The target was an OmpA-like domain-containing protein from Pseudomonadota.

Target sequence, possibly a single domain: MPGTRVDATGCELGREIELPLVNFVTDSDELLPAAAATLDAAVETLRMKPDLAIEVAGHTDSQGLEAYNQKLSQRRAETVRRYLIANGATNNLTVRGYGESEPVADNATAAGRAQNRRVVLRVVSP

Starting nanobody, numbered sequentially along its chain: EVQLVESGGGLVQAGGSLRLSCVASGIIFSLDRVAWYRQPPGNERDWVATINPRGIYYADSVKGRFTVSRDNAKNTLYLQMNSLEPEDTATYYCWDMIRNIWGQGTLVTVSS

In silico complex, binder last:
Amino acid sequence: MPGTRVDATGCELGREIELPLVNFVTDSDELLPAAAATLDAAVETLRMKPDLAIEVAGHTDSQGLEAYNQKLSQRRAETVRRYLIANGATNNLTVRGYGESEPVADNATAAGRAQNRRVVLRVVSP
Amino acid sequence: EVQLVESGGGLVQAGGSLRLSCVASGIIFSLDRVAWYRQPPGNERDWVATINPRGIYYADSVKGRFTVSRDNAKNTLYLQMNSLEPEDTATYYCWDMIRNIWGQGTLVTVSS
Repeated sequence: MPGTRVDATGCELGREIELPLVNFVTDSDELLPAAAATLDAAVETLRMKPDLAIEVAGHTDSQGLEAYNQKLSQRRAETVRRYLIANGATNNLTVRGYGESEPVADNATAAGRAQNRRVVLRVVSP
Repeated sequence: EVQLVESGGGLVQAGGSLRLSCVASGIIFSLDRVAWYRQPPGNERDWVATINPRGIYYADSVKGRFTVSRDNAKNTLYLQMNSLEPEDTATYYCWDMIRNIWGQGTLVTVSS
């Protein structure tokens, strides 16, 4: 059901787990080094709730071709999924790239574009 | 350019051993978050083992038979494979998790 709150020990989060600082090199699926701490914390959360089914949702800003951004967002989500599995997540993890279709900030500004370049974990009912 | 190069694969009889190497070249970087994967013929890549700052972790199918070690001075990760079985036949890859780069792979064939 909607809205699960969790504490720092990795209990269930709400319907969506944000991954702050999980950013990528521009136009790439290479992670920036700061992403490791956030992803490792996400693994700990997922290990506490192995029955959650999770969609790894990738997003881009609006620069470039929409078809290219769709593929880039898919690759970014795949990178995050692979990281989580390799570091101990046993959950059912699916991947979906959304390209530029779900902005959270203004694509007209560099700061907004940086916020749109993101990956989120969405809880999907089993 | 940063590259990972696997080596050490080959043909070996069941019960034998091989040691694979994954050498990082190019810009100096730490081998602190790297995984071994394998791709059996006609199948998807399967996770084999991970080294990260918390430790070294193995897939159940290889626990007790495979050991990961690292030589930071040589920028090299090793996969020691003992008690090999025909089911271990695959192309073995190393993967740098942060840079999202893969080696070209090294083929291991285990015969009966």

All structures and binding effects described here were predicted by computation, and none was measured.

The first step, T50I, changed the binder's Thr50 in CDR2, which rested against the target's helical Ala86 and hydrogen-bonded to its backbone. The computed result was much weaker binding, and the starting design remained the parent sequence. The variant could not be placed reliably on the target. Isoleucine has no hydroxyl and is bulkier, and either difference may have mattered so near the target's backbone.

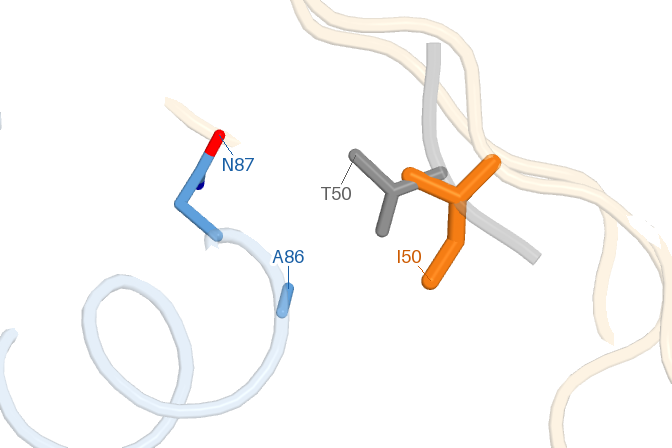
T50I beside the target's Ala86 and Asn87, with the old side chain gray, the new one orange and target residues blue. In every panel, a dashed line is a polar contact in that particular model; the text goes by what most predictions agree on, which may be fewer bonds.

R33K altered the binder's Arg33 in CDR1, which formed a salt bridge with the target's Asp40, hydrogen-bonded to Tyr83 and lay against Ala36 and Tyr83. In the modelling, this change appeared to compromise binding severely, and it was dropped. No dependable arrangement of the complex emerged. Lysine kept the charge, so arginine's reach and its broad guanidinium group, able to serve two partners at once, were probably what counted.

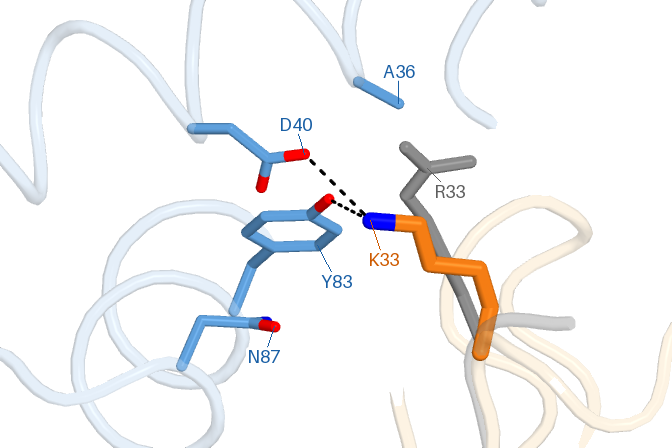
R33K with the target's Ala36, Asp40, Tyr83 and Asn87.

R33Y put an aromatic ring in place of the same arginine, the partner of the target's Asp40 and Tyr83. It was predicted to be highly detrimental to binding and was set aside. Tyrosine still touched Ala36 and Tyr83, but the salt bridge and hydrogen bond were gone. The binder's Thr50 also lost its packing against Ala86, and its Met97 lost that against Asn87. Nonpolar contact apparently could not replace the polar links.

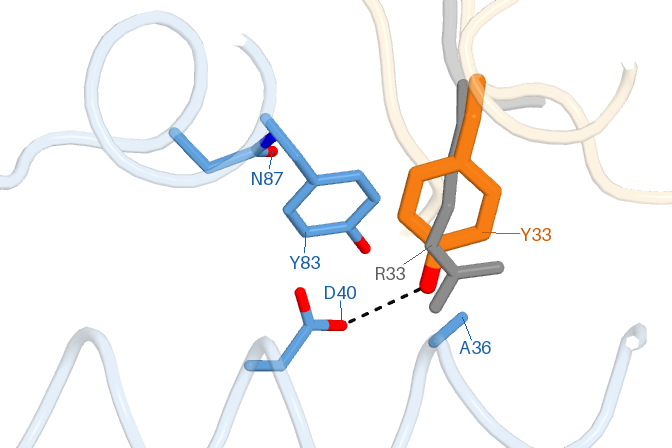
R33Y with the target's Ala36, Asp40, Tyr83 and Asn87.

T50E introduced an acid where the binder's threonine bonded to the backbone of the target's Ala86. The modelled interaction suffered greatly, leaving the parent sequence unchanged. The variant's position on the target was uncertain. Glutamate was probably too long for the space, and a carboxylate cannot donate a hydrogen bond to a backbone carbonyl.

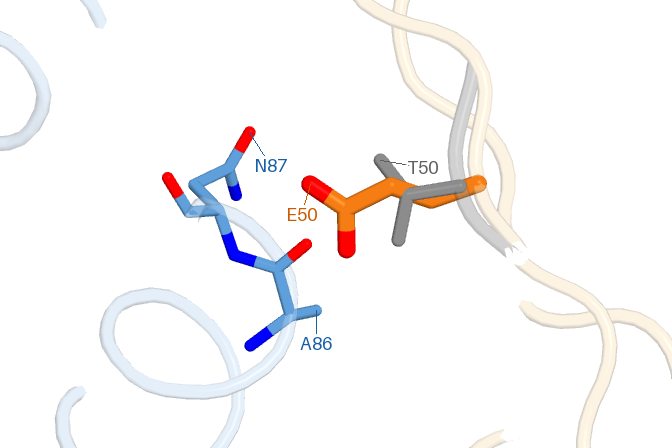
T50E, overlaid on the parent's pose, near the target's Ala86 and Asn87.

M97H changed a CDR3 methionine that lay against the target's Tyr83 and Asn87. This binder was expected to bind far less avidly than the parent sequence and was discarded. Histidine kept contact with Tyr83 and made a hydrogen bond to Asn87, while the binder's Arg33 stopped packing against Tyr83. A flexible, nonpolar chain seemed to suit this helical surface better than a rigid polar ring, despite the new bond.

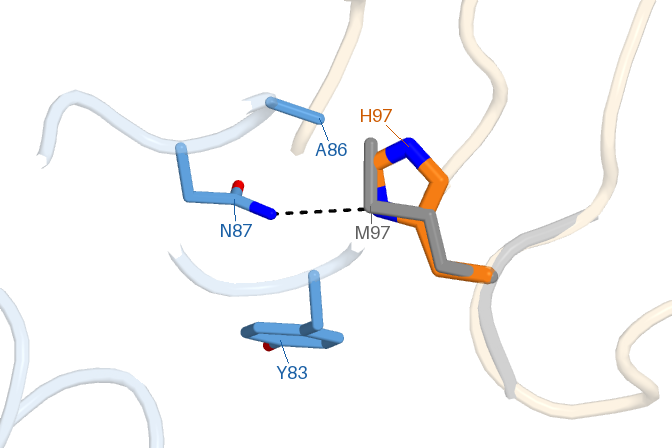
M97H among the target's Tyr83, Ala86 and Asn87.

A35M enlarged the binder's Ala35 in CDR1, which only grazed the target's Ala86. The predicted association was much weaker than the parent's, so alanine stayed. The modelling gave no trustworthy complex. The scant original contact explained little, though methionine may have crowded the neighbouring binder residues that met the helix.

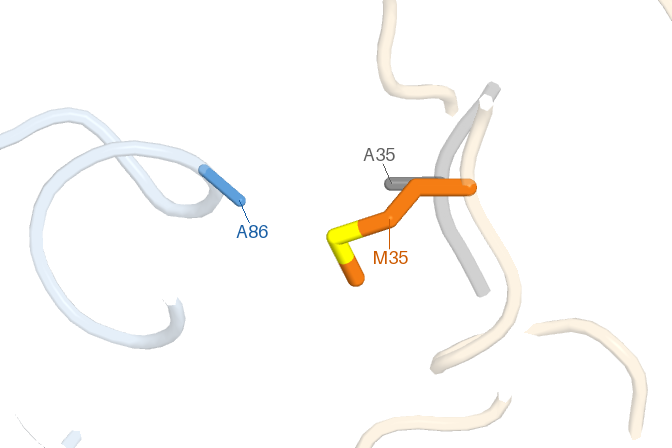
A35M opposite the target's Ala86.

I98L changed the binder's Ile98 in CDR3, which shared a backbone-to-backbone hydrogen bond with the target's loop residue Leu31 and touched both Leu31 and Ala36. The computation gave tighter binding, and the variant became the parent sequence. Leucine preserved the bond and the packing with Leu31 but no longer reached Ala36. The contacts therefore did not explain the gain, although moving the side chain's branch away from the backbone may have eased the fit.

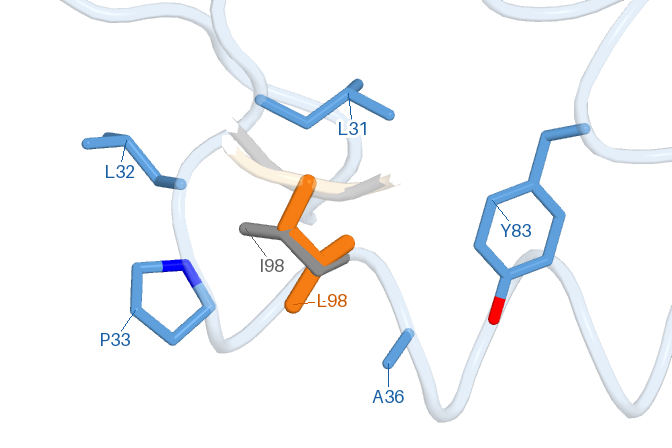
I98L with the target's Leu31, Leu32, Pro33, Ala36 and Tyr83.

N100H replaced the binder's Asn100 in CDR3, which hydrogen-bonded to and nestled against the target's Asp29, in a loop, and Thr79, in a helix. By prediction, the change badly undermined binding, and it was not kept. Histidine still bonded to Asp29 and now touched Glu30, but lost Thr79. Elsewhere, the binder's Trp47 gained contact with Ile85, while its Arg33 lost packing against Ala36 and Tyr83. The larger ring may have shifted the binder across the site.

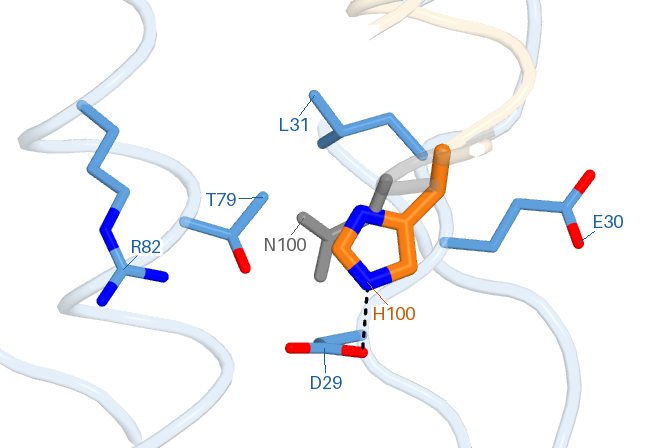
N100H with the target's Asp29, Glu30, Leu31, Thr79 and Arg82.

N100S shortened the same asparagine, which spanned the target's Asp29 and Thr79. It appeared beneficial to binding in the model and joined I98L in the parent sequence. Serine retained the hydrogen bond and packing with Asp29 but gave up Thr79, and the binder's Arg33 lost contact with Ala36. Bonding to Thr79 was evidently dispensable, and a compact hydrogen-bond donor may have sat more comfortably beside the acidic loop.

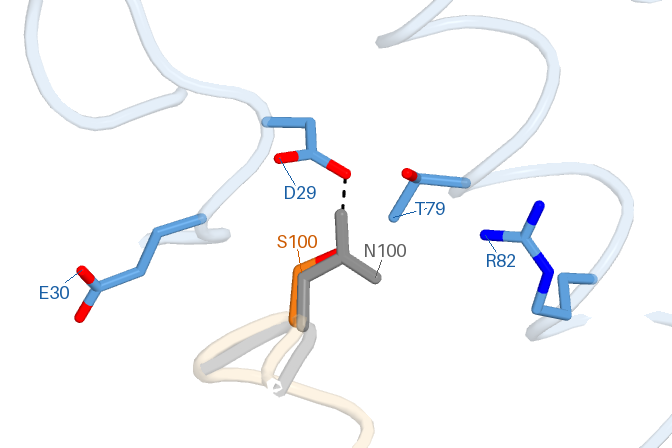
N100S with the target's Asp29, Glu30, Thr79 and Arg82.

S100A removed the hydroxyl from the binder's new serine, which bonded to the target's Asp29. The predicted interaction suffered heavily, and serine was retained. Alanine still touched Asp29 but made no hydrogen bond. Since little else changed, that bond was the likely reason serine worked, and small size alone was not enough.

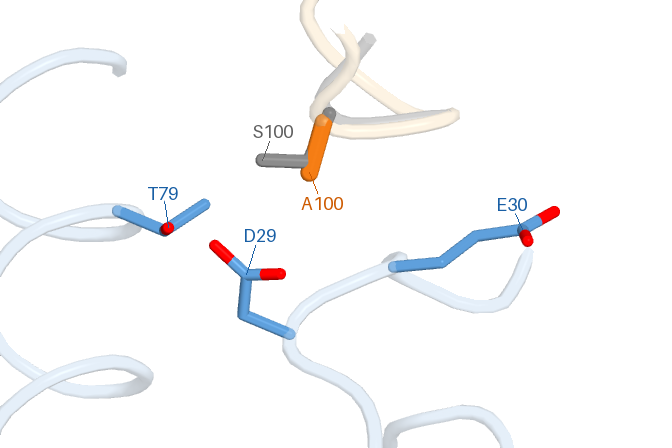
S100A near the target's Asp29, Glu30 and Thr79.

S100R placed a long, positive side chain where the binder's serine met the target's Asp29. The variant was expected to bind far less avidly than the parent sequence and was abandoned. It found no convincing placement on the target. Although arginine could in principle pair with Asp29 or Glu30, its bulk probably outweighed any attraction.

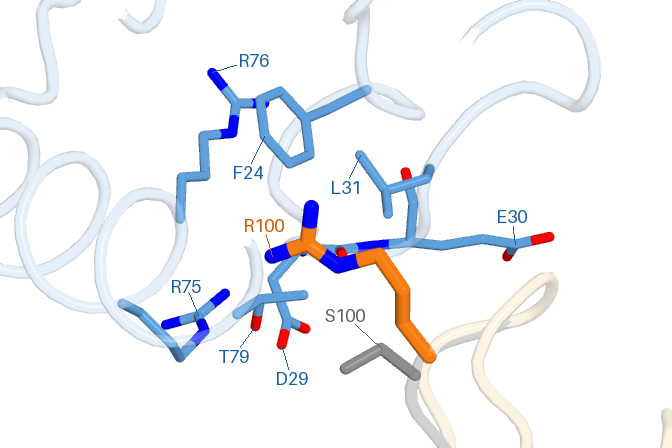
S100R, overlaid on the parent's pose, with target residues including Asp29, Glu30, Arg75, Arg76 and Thr79.

T50S removed a methyl group from the binder's Thr50, which still touched the target's Ala86 and bonded to its backbone. The modelled association was stronger than the parent's, and the change was carried forward alongside I98L and N100S. Serine made the same contacts, so they offered no direct explanation. Shedding the methyl may have relieved crowding while preserving the useful hydroxyl.

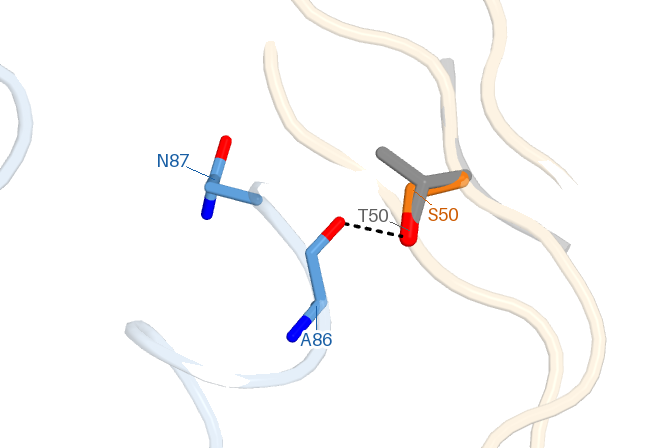
T50S beside the target's Ala86 and Asn87.

S100M exchanged the binder's serine, the hydrogen-bond partner of the target's Asp29, for a flexible nonpolar residue. Much weaker binding was computed, and the parent sequence stood. The complex could not be modelled with confidence. Methionine added length and offered no donor to the aspartate, combining the likely faults of arginine and alanine.

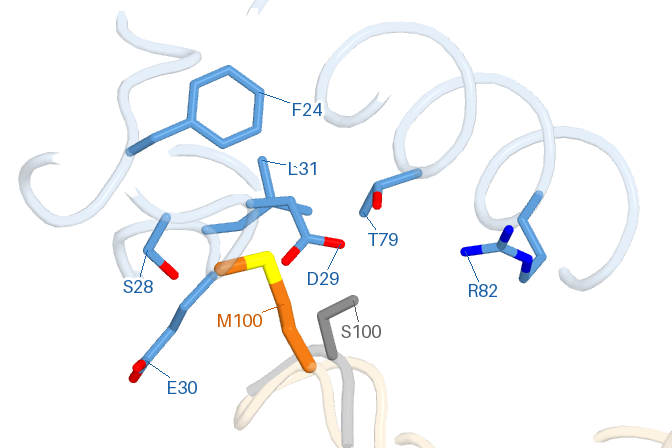
S100M, overlaid on the parent's pose, with target residues including Ser28, Asp29, Glu30, Thr79 and Arg82.

R54Y changed the binder's Arg54 in CDR2. In the starting design it had formed a salt bridge with the target's Glu44 and bonded to the backbone of Asn87, but in the parent sequence it merely brushed Asp40. The change appeared roughly neutral for predicted binding and was not adopted. Tyrosine settled against Asp40 without evident benefit, suggesting that this position had become peripheral.

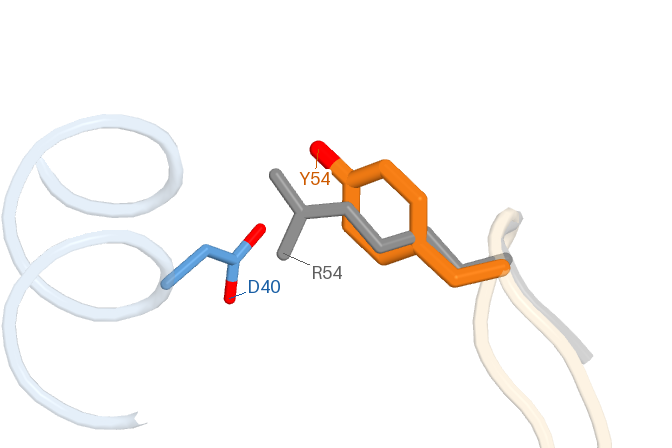
R54Y next to the target's Asp40.

S50G stripped the side chain from the binder's Ser50, which touched the target's Ala86 and bonded to its backbone. The model showed it as detrimental to binding, though less so than the earlier isoleucine and glutamate changes had been, and serine stayed. Glycine lost the hydrogen bond and hardly reached Ala86, while the binder's Arg33 regained contact with Ala36. The hydroxyl apparently contributed, but an empty space seemed easier to tolerate than extra bulk.

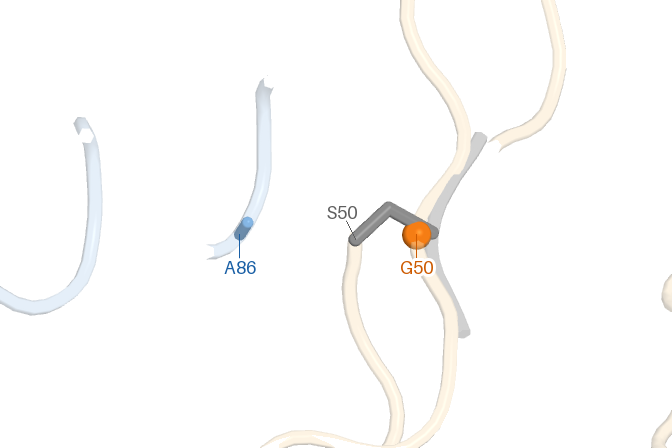
S50G opposite the target's Ala86.

R33Y was then tried in the updated parent sequence, where the binder's Arg33 still held the salt bridge to the target's Asp40 and both bonded to and touched Tyr83. The computed interaction again suffered greatly, and arginine was kept. This time no reliable complex was obtained. The gains elsewhere had apparently not reduced the dependence on this arginine.

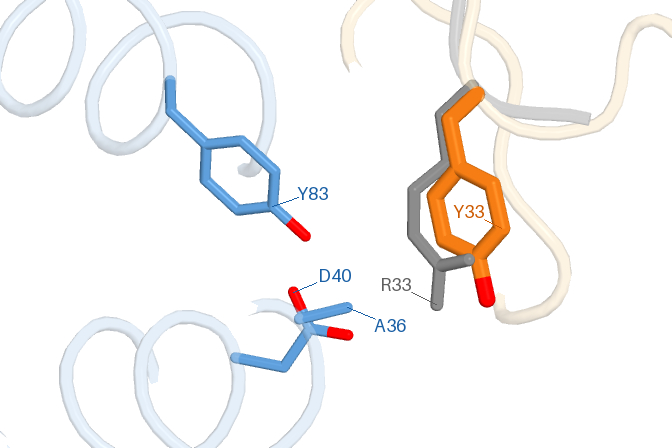
R33Y, overlaid on the parent's pose, with the target's Ala36, Asp40 and Tyr83.

S50K put lysine in place of the binder's serine at the backbone of the target's Ala86. The variant was predicted to bind far less avidly than the parent sequence and was rejected. Its placement on the target was unresolved. Nonpolar, acidic and basic residues larger than threonine had now all fared badly here, which pointed to limited room more than to charge.

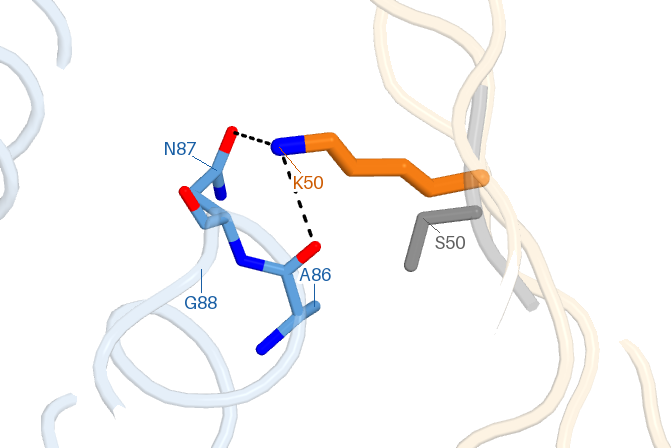
S50K near the target's Ala86, Asn87 and Gly88.

The best design carried T50S, I98L and N100S. It had a confidently modelled interface and was predicted to bind much more strongly than the starting nanobody.

Its sequence was: EVQLVESGGGLVQAGGSLRLSCVASGIIFSLDRVAWYRQPPGNERDWVASINPRGIYYADSVKGRFTVSRDNAKNTLYLQMNSLEPEDTATYYCWDMLRSIWGQGTLVTVSS

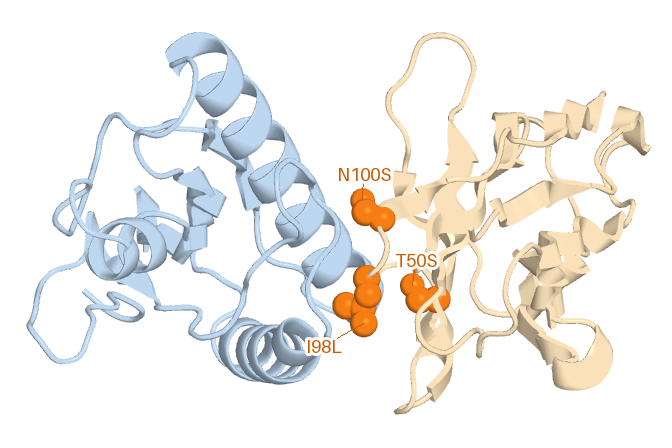
The whole final complex, with the target pale blue, the binder pale orange and the side chains that differ from the start as orange spheres.

The predictions favored a binder that covered the target's helical surface from Thr79 to Asn87 while also holding Asp40 and the loop from Asp29 to Leu31. On the binder, they favored arginine at position 33 to link Asp40 and Tyr83, methionine at 97 against Tyr83 and Asn87, and leucine at 98 beside Leu31. Positions 50 and 100 did best with serine, a small hydrogen-bond donor, facing the Ala86 backbone and Asp29 respectively.

The binder's aromatic residues supplied much of the remaining contact: Tyr37 and Trp102 against Arg82, Trp47 against Ile85 and Ala86, and Trp95 against Thr79, Arg82 and Tyr83. Its Tyr37 also bonded to the Arg82 backbone, and its Asn52 to Asn87. None of these was varied, so their importance was inferred from structure alone. Position 54 accepted tyrosine with little predicted effect.

The predictions argued against bulky side chains at binder positions 35, 50 and 100, against removing either serine's hydroxyl, against histidine at 97, and against replacing Arg33, even with lysine. Extra contacts were a poor guide, since every predicted gain came from a conservative change that kept a key hydrogen bond and trimmed or reshaped the side chain.